A lysine on a loop, flanked by a short strand and a largely hydrophobic helix, is the most distinctive residue of this site. The target is a DUF1659 domain-containing protein from Bacillaceae, possibly just one domain of it, and the binder is a helical miniprotein of 91 residues.

Target sequence: MAQTILIDRQLRLVYDLGLNKEGKQVFKSKTYSNVKPAADSDQLMAAALILSGLQQYPLFAAERLDVNEIQN

Starting binder: SEELEKAKEEVLEFLRKFLDKEGLEELEKLLKKVIKIAKKKGKSDDEIKEFIKSFKKSAKVFEDFEVTKKIMKELFKKFFGADAEELLEEQ

A model of the two together, with the target as the first chain:
């Protein structure tokens, strides 16, 4: 019987850099590893808003990435 | 002030939850140093309390030594000046 094991949880903040010379939208991301499993979405969004203040570009998205290992 | 001292104690309790002895000593020392520098630069108790609240709220989702240390230094730089990290690295 296969199992899914959470091995890491990450908070990825995506920033909007605007348009480049060719008129294409450019994004930049910063990822923080080691999010504790018990952190809920309200806590993650609060952290994201504070951490987004560390740089000048507007926050486009806050994403939670889960890395799971599939084992027997 | 009494409110600032309470905020400092709450952060120390937060750090104790997930750090071993060595990590706690390092981050406690760093916290005391950043507050001392902020006061020397003329920051009010309210400004220091906002730093402490922002630090705790953001670091709380990780409870990880390396991430917490990074967040403390980066938020200190934002709250108190671009050269603040340089002052932290003095002896």
């Amino acid at each position: 019987m296969a199992q899914t094991i959470l091995i890491d949880r990450q908070l990825r903040l995506v920033y909007d850099l605007g348009l480049n010379k060719e008129g294409k939208q450019v994004f930049k991301s910063k990822t923080y590893s080691n999010v504790k499993p018990a952190a809920d979405s309200d806590q993650l969004m609060a952290a994201a808003l504070i951490l987004s203040g560390l740089q000048q570009y507007p926050l486009f998205a806050a994403e939670r990435l889960d890395v799971n290992e599939i084992q027997n | 002030s009494e409110e600032l001292e309470k905020a400092k104690e709450e952060v120390l309790e937060f750090l104790r939850k997930f750090l071993d002895k060595e990590g706690l000593e390092e981050l406690e020392k760093l916290l005391k140093k950043v507050i001392k520098i902020a006061k020397k630069k003329g920051k009010s108790d309210d400004e220091i309390k906002e730093f402490i609240k922002s630090f705790k709220k953001s670091a709380k989702v990780f409870e990880d030594f390396e991430v917490t240390k990074k967040i403390m230094k980066e938020l200190f730089k934002k709250f108190f000046g671009a050269d603040a990290e340089e002052l932290l690295e003095e002896q």

All structures and outcomes here are computed, so real binding may differ.

At the start, the binder's third and fourth helices cover target A47, I50, L51 and L54, while the end of the third helix and the following loop meet target residues Y32 to K36. Every mutation is in the binder. Each variant is built on and compared with the reference, meaning the best design so far.

## Positions 54 and 63

Does the S54L+E63K variant lose or gain affinity relative to the reference?

Prediction: Neither gain nor loss. In the third helix, leucine rests on target I50 as serine did, while binder L75 loses touch with I50. In the loop, lysine gives up the glutamate's contact with target K36 and lies against N34, forming a backbone hydrogen bond. The effects may be small or may cancel. The starting design remains the reference.

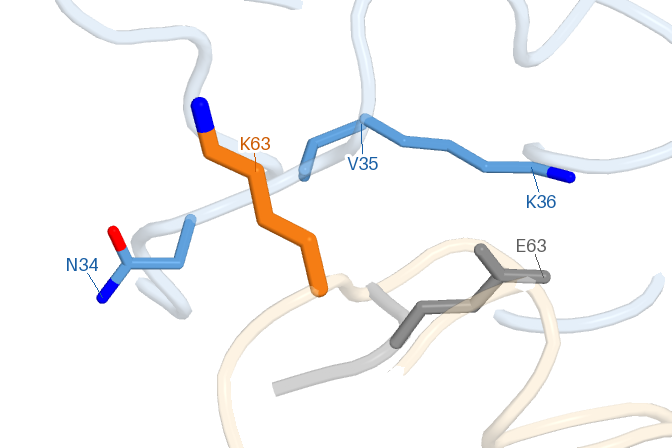
E63K beside target N34, V35 and K36, with the old side chain gray, the new one orange and target residues blue. In every panel, a dashed line is a polar contact in that particular model; some don't hold up in repeat predictions, and the text doesn't count them.

## Positions 62 and 70

Does F62D+K70E compromise recognition of the target?

Prediction: Yes, severely, and the model finds no reliable placement for the binder. In the reference, F62 ends the third helix and nestles among target Y32, S33, V35 and L51, while K70 in the fourth helix sits near the like-charged target K30. Replacing a well-packed ring with a small charged group is probably costly, but the mutations come together, so neither can take the blame alone.

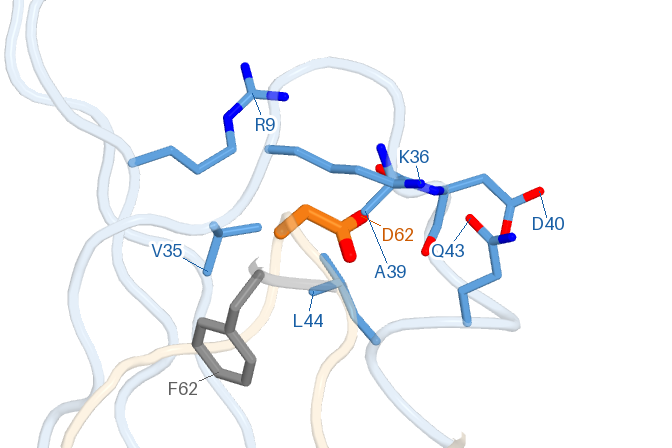
F62D overlaid on the reference pose, near target V35, K36, A39, Q43 and L44.

## Positions 56 and 63

Does K56L+E63D strengthen or weaken the complex with the target?

Prediction: It strengthens it. Position 56, in the third helix, has no lasting target contact as either residue. Aspartate at 63 keeps the contact with target K36 and adds a backbone hydrogen bond to N34. That bond also appeared with lysine, without a net gain, so a short acid beside K36 may matter, or L56 may help indirectly. Both mutations enter the reference.

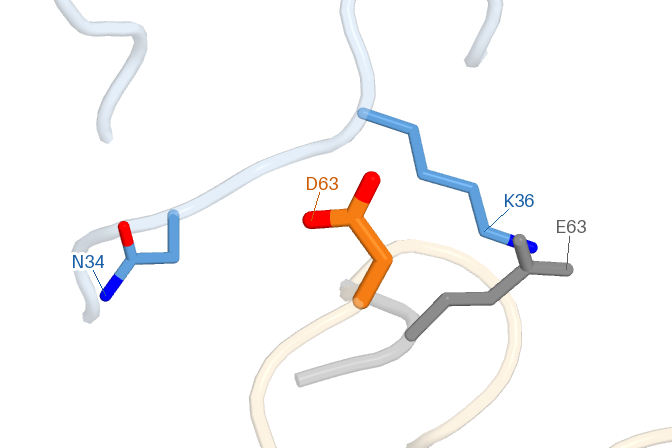
E63D with target N34 and K36.

## Position 67

Tighter or looser binding after V67->T?

Prediction: Tighter. Valine in the fourth helix only grazes target S33 and N34, and threonine makes no persistent contact. A hydroxyl may suit this polar edge better than a methyl group, but the contacts do not explain the gain. T67 is carried forward.

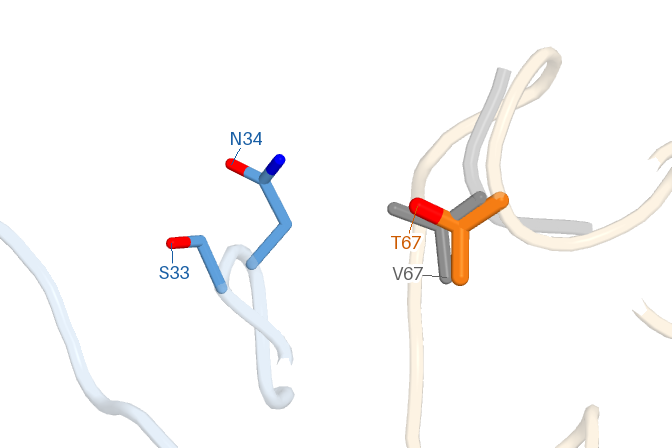
V67->T near target S33 and N34.

## Position 78

Does the K78->Q variant lose or gain affinity?

Prediction: It loses a great deal. K78, in the fourth helix, lies across target G53 and L54 and hydrogen-bonds to the G53 backbone. Glutamine keeps that bond and the L54 contact but no longer packs against G53. A salt bridge from binder E74 to target K30 returns without rescuing it. Lysine's length and charge may suit the backbone carbonyls near the end of the target helix, and K78 stays.

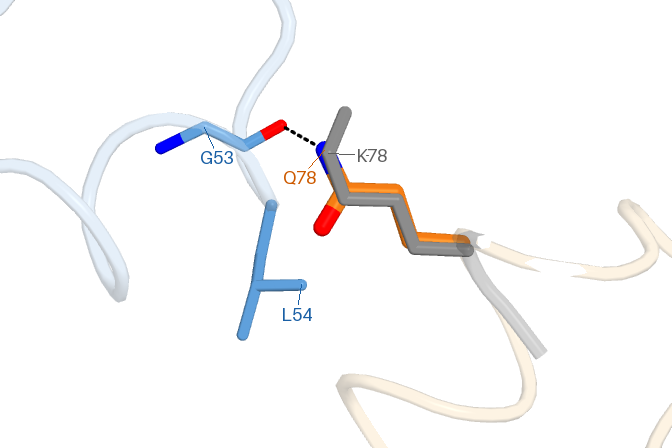
K78->Q with target G53 and L54.

## Position 18

Does F18->D compromise recognition of the target?

Prediction: No, recognition is essentially unaffected. Phenylalanine in the first helix has no regular contact with the target, whereas aspartate forms a salt bridge with target K36. An exposed ion pair competes with water and often adds little, which may be the case here. The reference keeps F18.

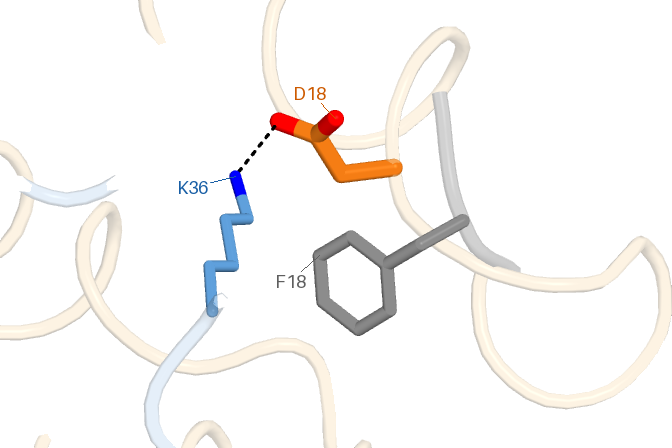
F18->D with target K36.

## Position 64

Does D64->A strengthen or weaken the complex?

Prediction: It weakens it greatly. Both residues touch target N34 from the binder's loop, and the bridge from binder E74 to target K30 reappears, so the contacts do not account for the drop. Aspartate just before a helix often caps it, and D64 may steady the start of the fourth helix in this way. It is retained.

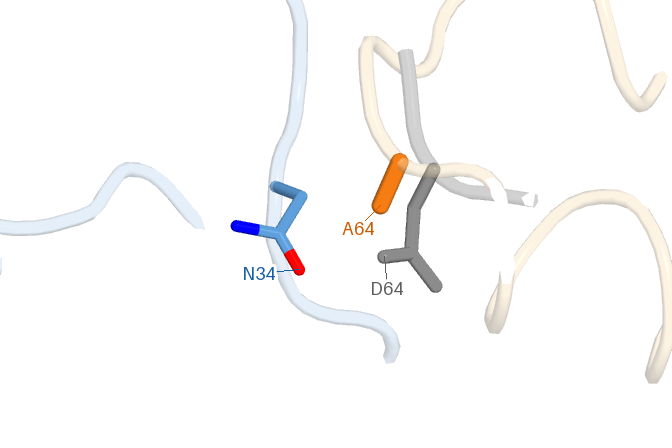
D64->A beside target N34.

## Position 74

Tighter or looser binding after E74->D?

Prediction: Tighter. Both acids rest against target L54 from the fourth helix. With the shorter one, binder K70 no longer sits close to the positive target K30. Relief of that repulsion could contribute, though the link is uncertain. D74 joins the reference.

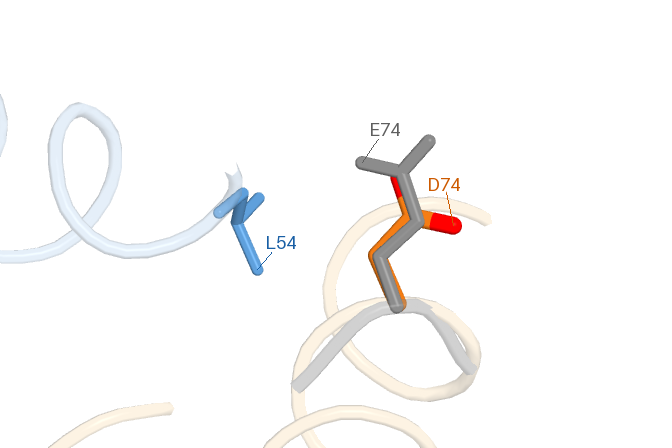
E74->D against target L54.

## Positions 57 and 58

Does the K57L+S58W variant lose or gain affinity?

Prediction: It loses heavily. Tryptophan meets the same target residues as serine, A47, I50 and L51, while position 57 moves from I50 to Q43, A46 and A47. Elsewhere on the third helix, S54 leaves target I50, V61 leaves target A39, and the hydrogen bond with target K36 passes from K60 to A59. The bulky ring may pry the helices apart, although L57 could share responsibility. Neither is kept.

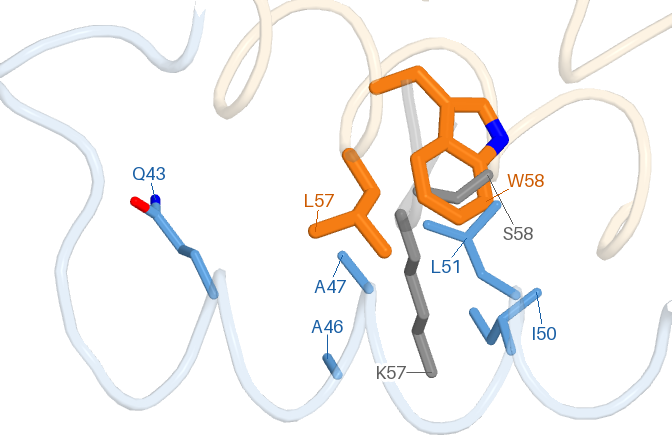
K57L+S58W facing target Q43, A46, A47, I50 and L51.

## Position 78 alongside D74

With D74 now in place, does K78->Q compromise recognition?

Prediction: Yes, recognition is compromised, though less sharply than before. This time glutamine preserves the packing on target G53 and L54 as well as the hydrogen bond. With the same contacts on both sides of the comparison, the missing positive charge is a plausible cause. The reference is unchanged.

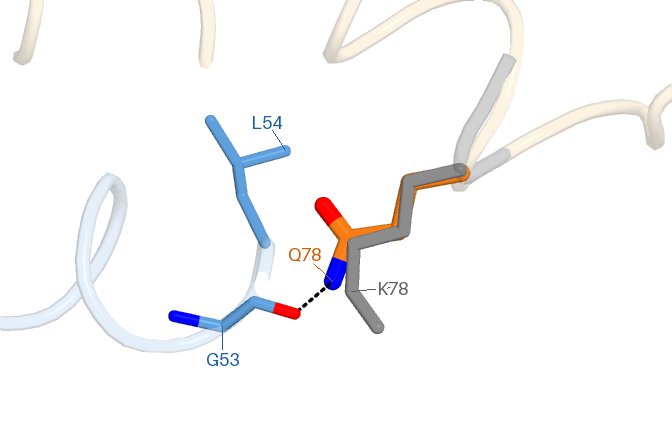
K78->Q next to target G53 and L54.

## Positions 65 and 78

Does F65A+K78Q strengthen or weaken the complex?

Prediction: It weakens it substantially. Glutamine touches only target L54, and the hydrogen bond to G53 is gone. Position 65, early in the fourth helix, has no stable target contact either way. The drop exceeds that of K78->Q alone on this reference, suggesting that F65 supports the binder's own structure. Both mutations are dropped.

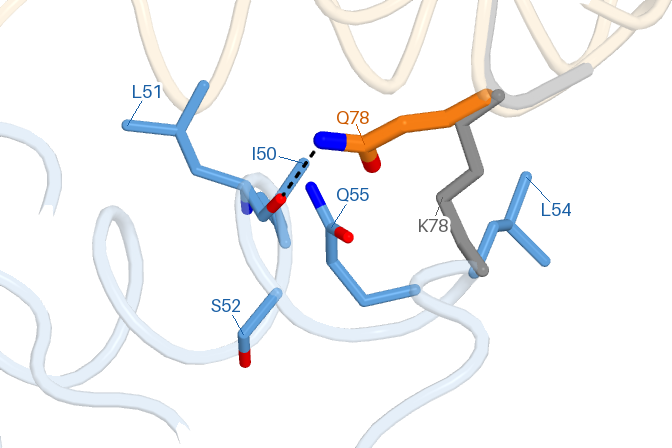
K78->Q near target I50, L51, S52, L54 and Q55, with the reference binder overlaid on the variant's pose.

## Positions 60 and 78

Tighter or looser binding after K60S+K78Q?

Prediction: Looser. Position 60, in the third helix, keeps its backbone hydrogen bond with target K36, and Q78 keeps the lysine's contacts with target G53 and L54. The loss resembles that of K78->Q alone, so serine seems to change little. The reference keeps both lysines.

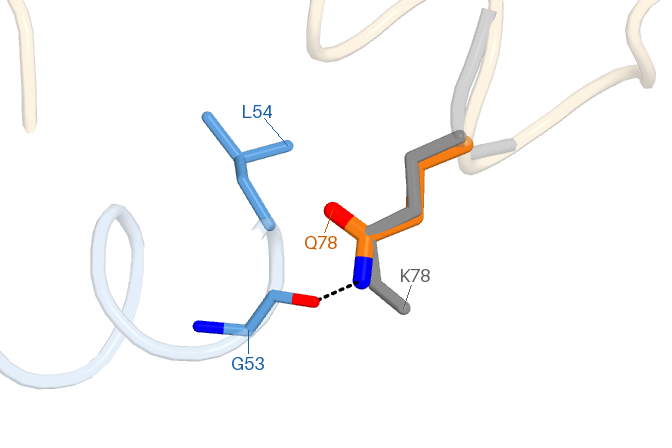
K78->Q alongside target G53 and L54.

## Position 60

Does the K60->Y variant lose or gain affinity?

Prediction: Neither gain nor loss. Tyrosine preserves the hydrogen bond with target K36 and adds contact with Q43, while binder S58 slips off target A47. Because the bond uses the binder's backbone, it can plausibly survive quite different side chains. K60 stays.

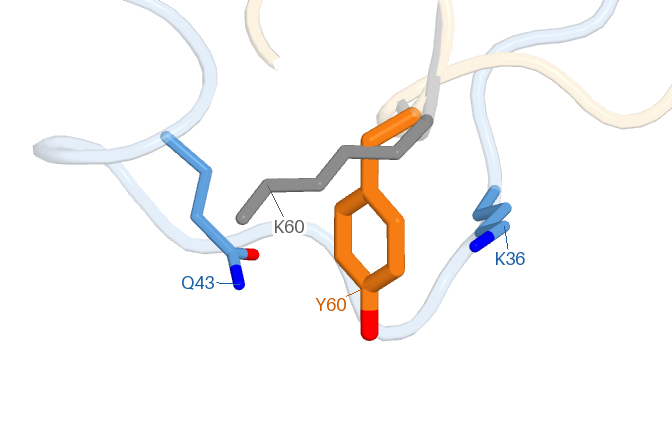
K60->Y with target K36 and Q43.

## Position 58

Does S58->A compromise recognition of the target?

Prediction: Yes, badly. Serine fits against target A47, I50 and L51, but with alanine those contacts vanish and the binder settles in a different pose. Only a hydroxyl is removed, so small size is apparently not enough, although no hydrogen bond to the target explains its role. S58 is retained.

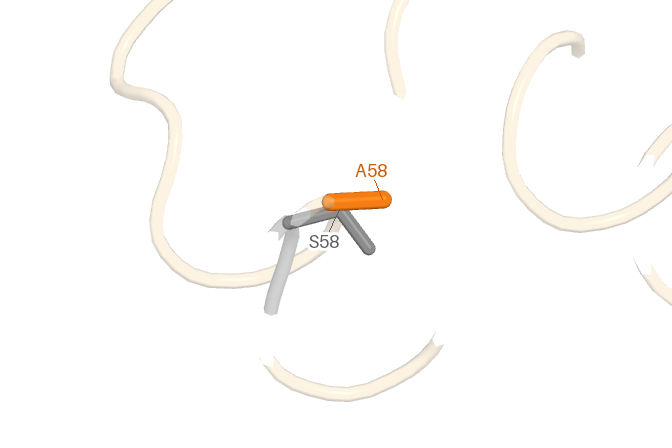
S58->A with the reference binder overlaid on the variant's pose and no target residue near enough to draw.

## Position 26

Does E26->D strengthen or weaken the complex?

Prediction: It weakens it. Neither acid, in the second helix, holds any contact with the target, yet binder S58 loses touch with target A47. Aspartate favors helices less than glutamate does, so the effect may travel through the binder's fold. E26 stays.

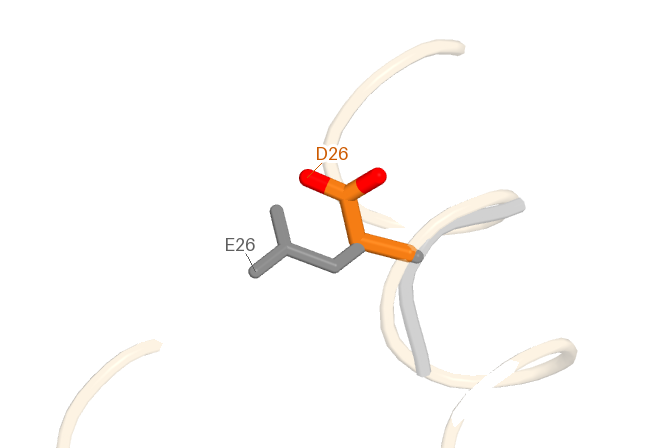
E26->D, with no target residue near enough to draw.

## Position 54

Tighter or looser binding after S54->A?

Prediction: Much looser. Serine touches target I50, whereas alanine has no lasting contact and the binder is posed differently. Leucine kept the I50 contact and was tolerated alongside E63->K, so a hydroxyl does not seem essential. Alanine may simply offer too little side chain here. The reference keeps S54.

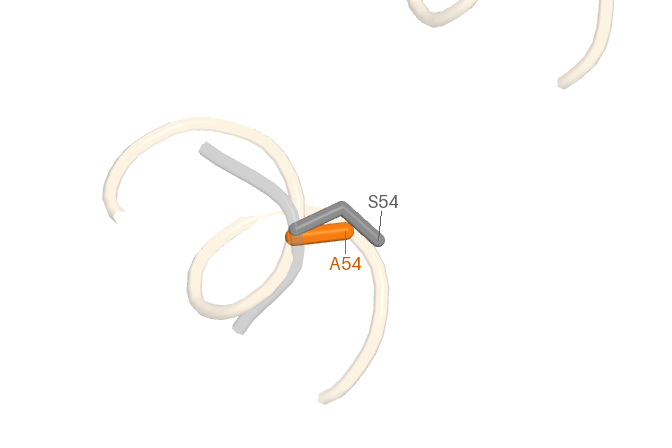
S54->A with the reference binder overlaid on the variant's pose and no target residue close enough to show.

## Positions 70 and 78

Does the K70E+K78Q variant lose or gain affinity?

Prediction: It loses a lot. K70 has no regular target contact in this reference, but glutamate packs against target K30 and Y32 and forms a salt bridge with K30. Q78 keeps its contacts with target G53 and L54. Meanwhile, binder F62 trades target L51 for L11 and N34, S58 leaves target I50, V61 leaves target A39, and binder K17 approaches the like-charged target K36. The new bridge may draw the binder off its hydrophobic seat. Neither mutation is kept.

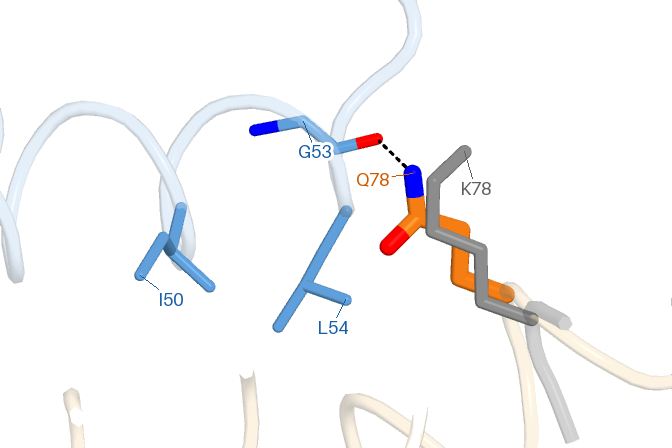
K78->Q near target I50, G53 and L54.

## Position 70

Does K70->E by itself compromise recognition?

Prediction: Yes, severely. Glutamate again forms a salt bridge with target K30, which lysine could not, but binder L75 loses its packing on target L54. The ion pair seems to come at the expense of hydrophobic contact. This mutation alone is enough for a large predicted loss, so the earlier F62D+K70E result cannot be pinned on position 62. K70 stays.

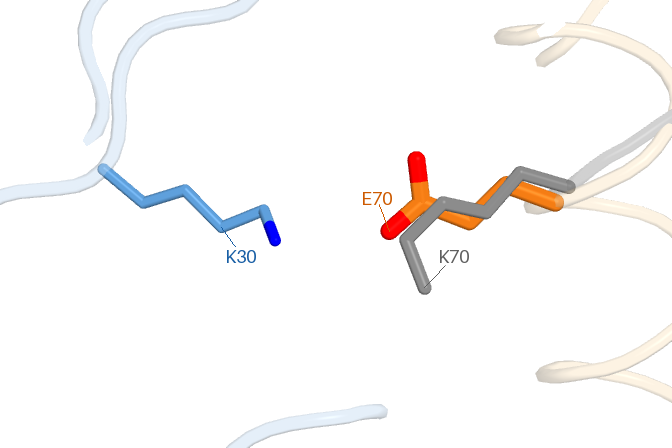
K70->E with target K30.

## What this target wants

The best design carries K56L+E63D+V67T+E74D. It has a confidently modelled interface and is predicted to bind far better than the start.

Final binder: SEELEKAKEEVLEFLRKFLDKEGLEELEKLLKKVIKIAKKKGKSDDEIKEFIKSFLKSAKVFDDFETTKKIMKDLFKKFFGADAEELLEEQ

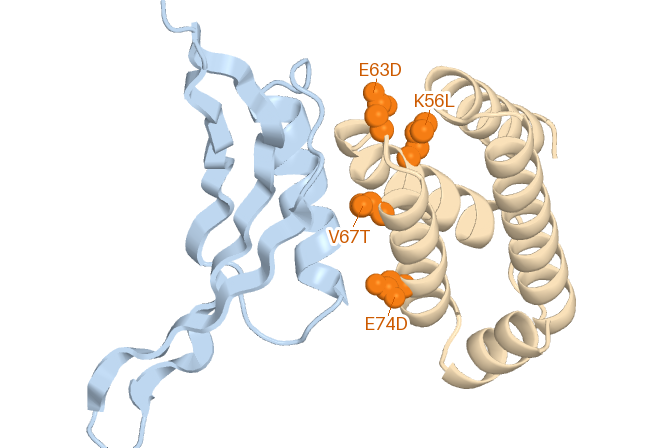
The whole final complex, with the target pale blue, the binder pale orange and the side chains that differ from the start as orange spheres.

The predictions favor a hydrophobic center. Binder V61 meets target A39, Q43, L44 and A47, F62 sits among target Y32, S33, V35 and L51, and I71 and L75 cover target I50, L51 and L54. Their importance is inferred from contacts, since none is mutated alone. Against the target helix, serine is favored at binder 58, and position 54 seems to need more than alanine to engage target I50.

Around that center, the predictions favor lysine at binder 78 for target G53 and L54, aspartates at 63 and 64 beside target K36 and N34, threonine at 67 and aspartate at 74. Binder residues 60 and 61 hold target K36 through their backbones, and the side chain at 60 appears free to vary.

They argue against alanine at 54, 58 or 64, glutamine at 78, the bulky L57 and W58 pair, and trimming E26 or, probably, F65 away from the interface. Added salt bridges bring no predicted benefit: the one from binder position 18 to target K36 is neutral, and the one from position 70 to target K30 accompanies a large loss.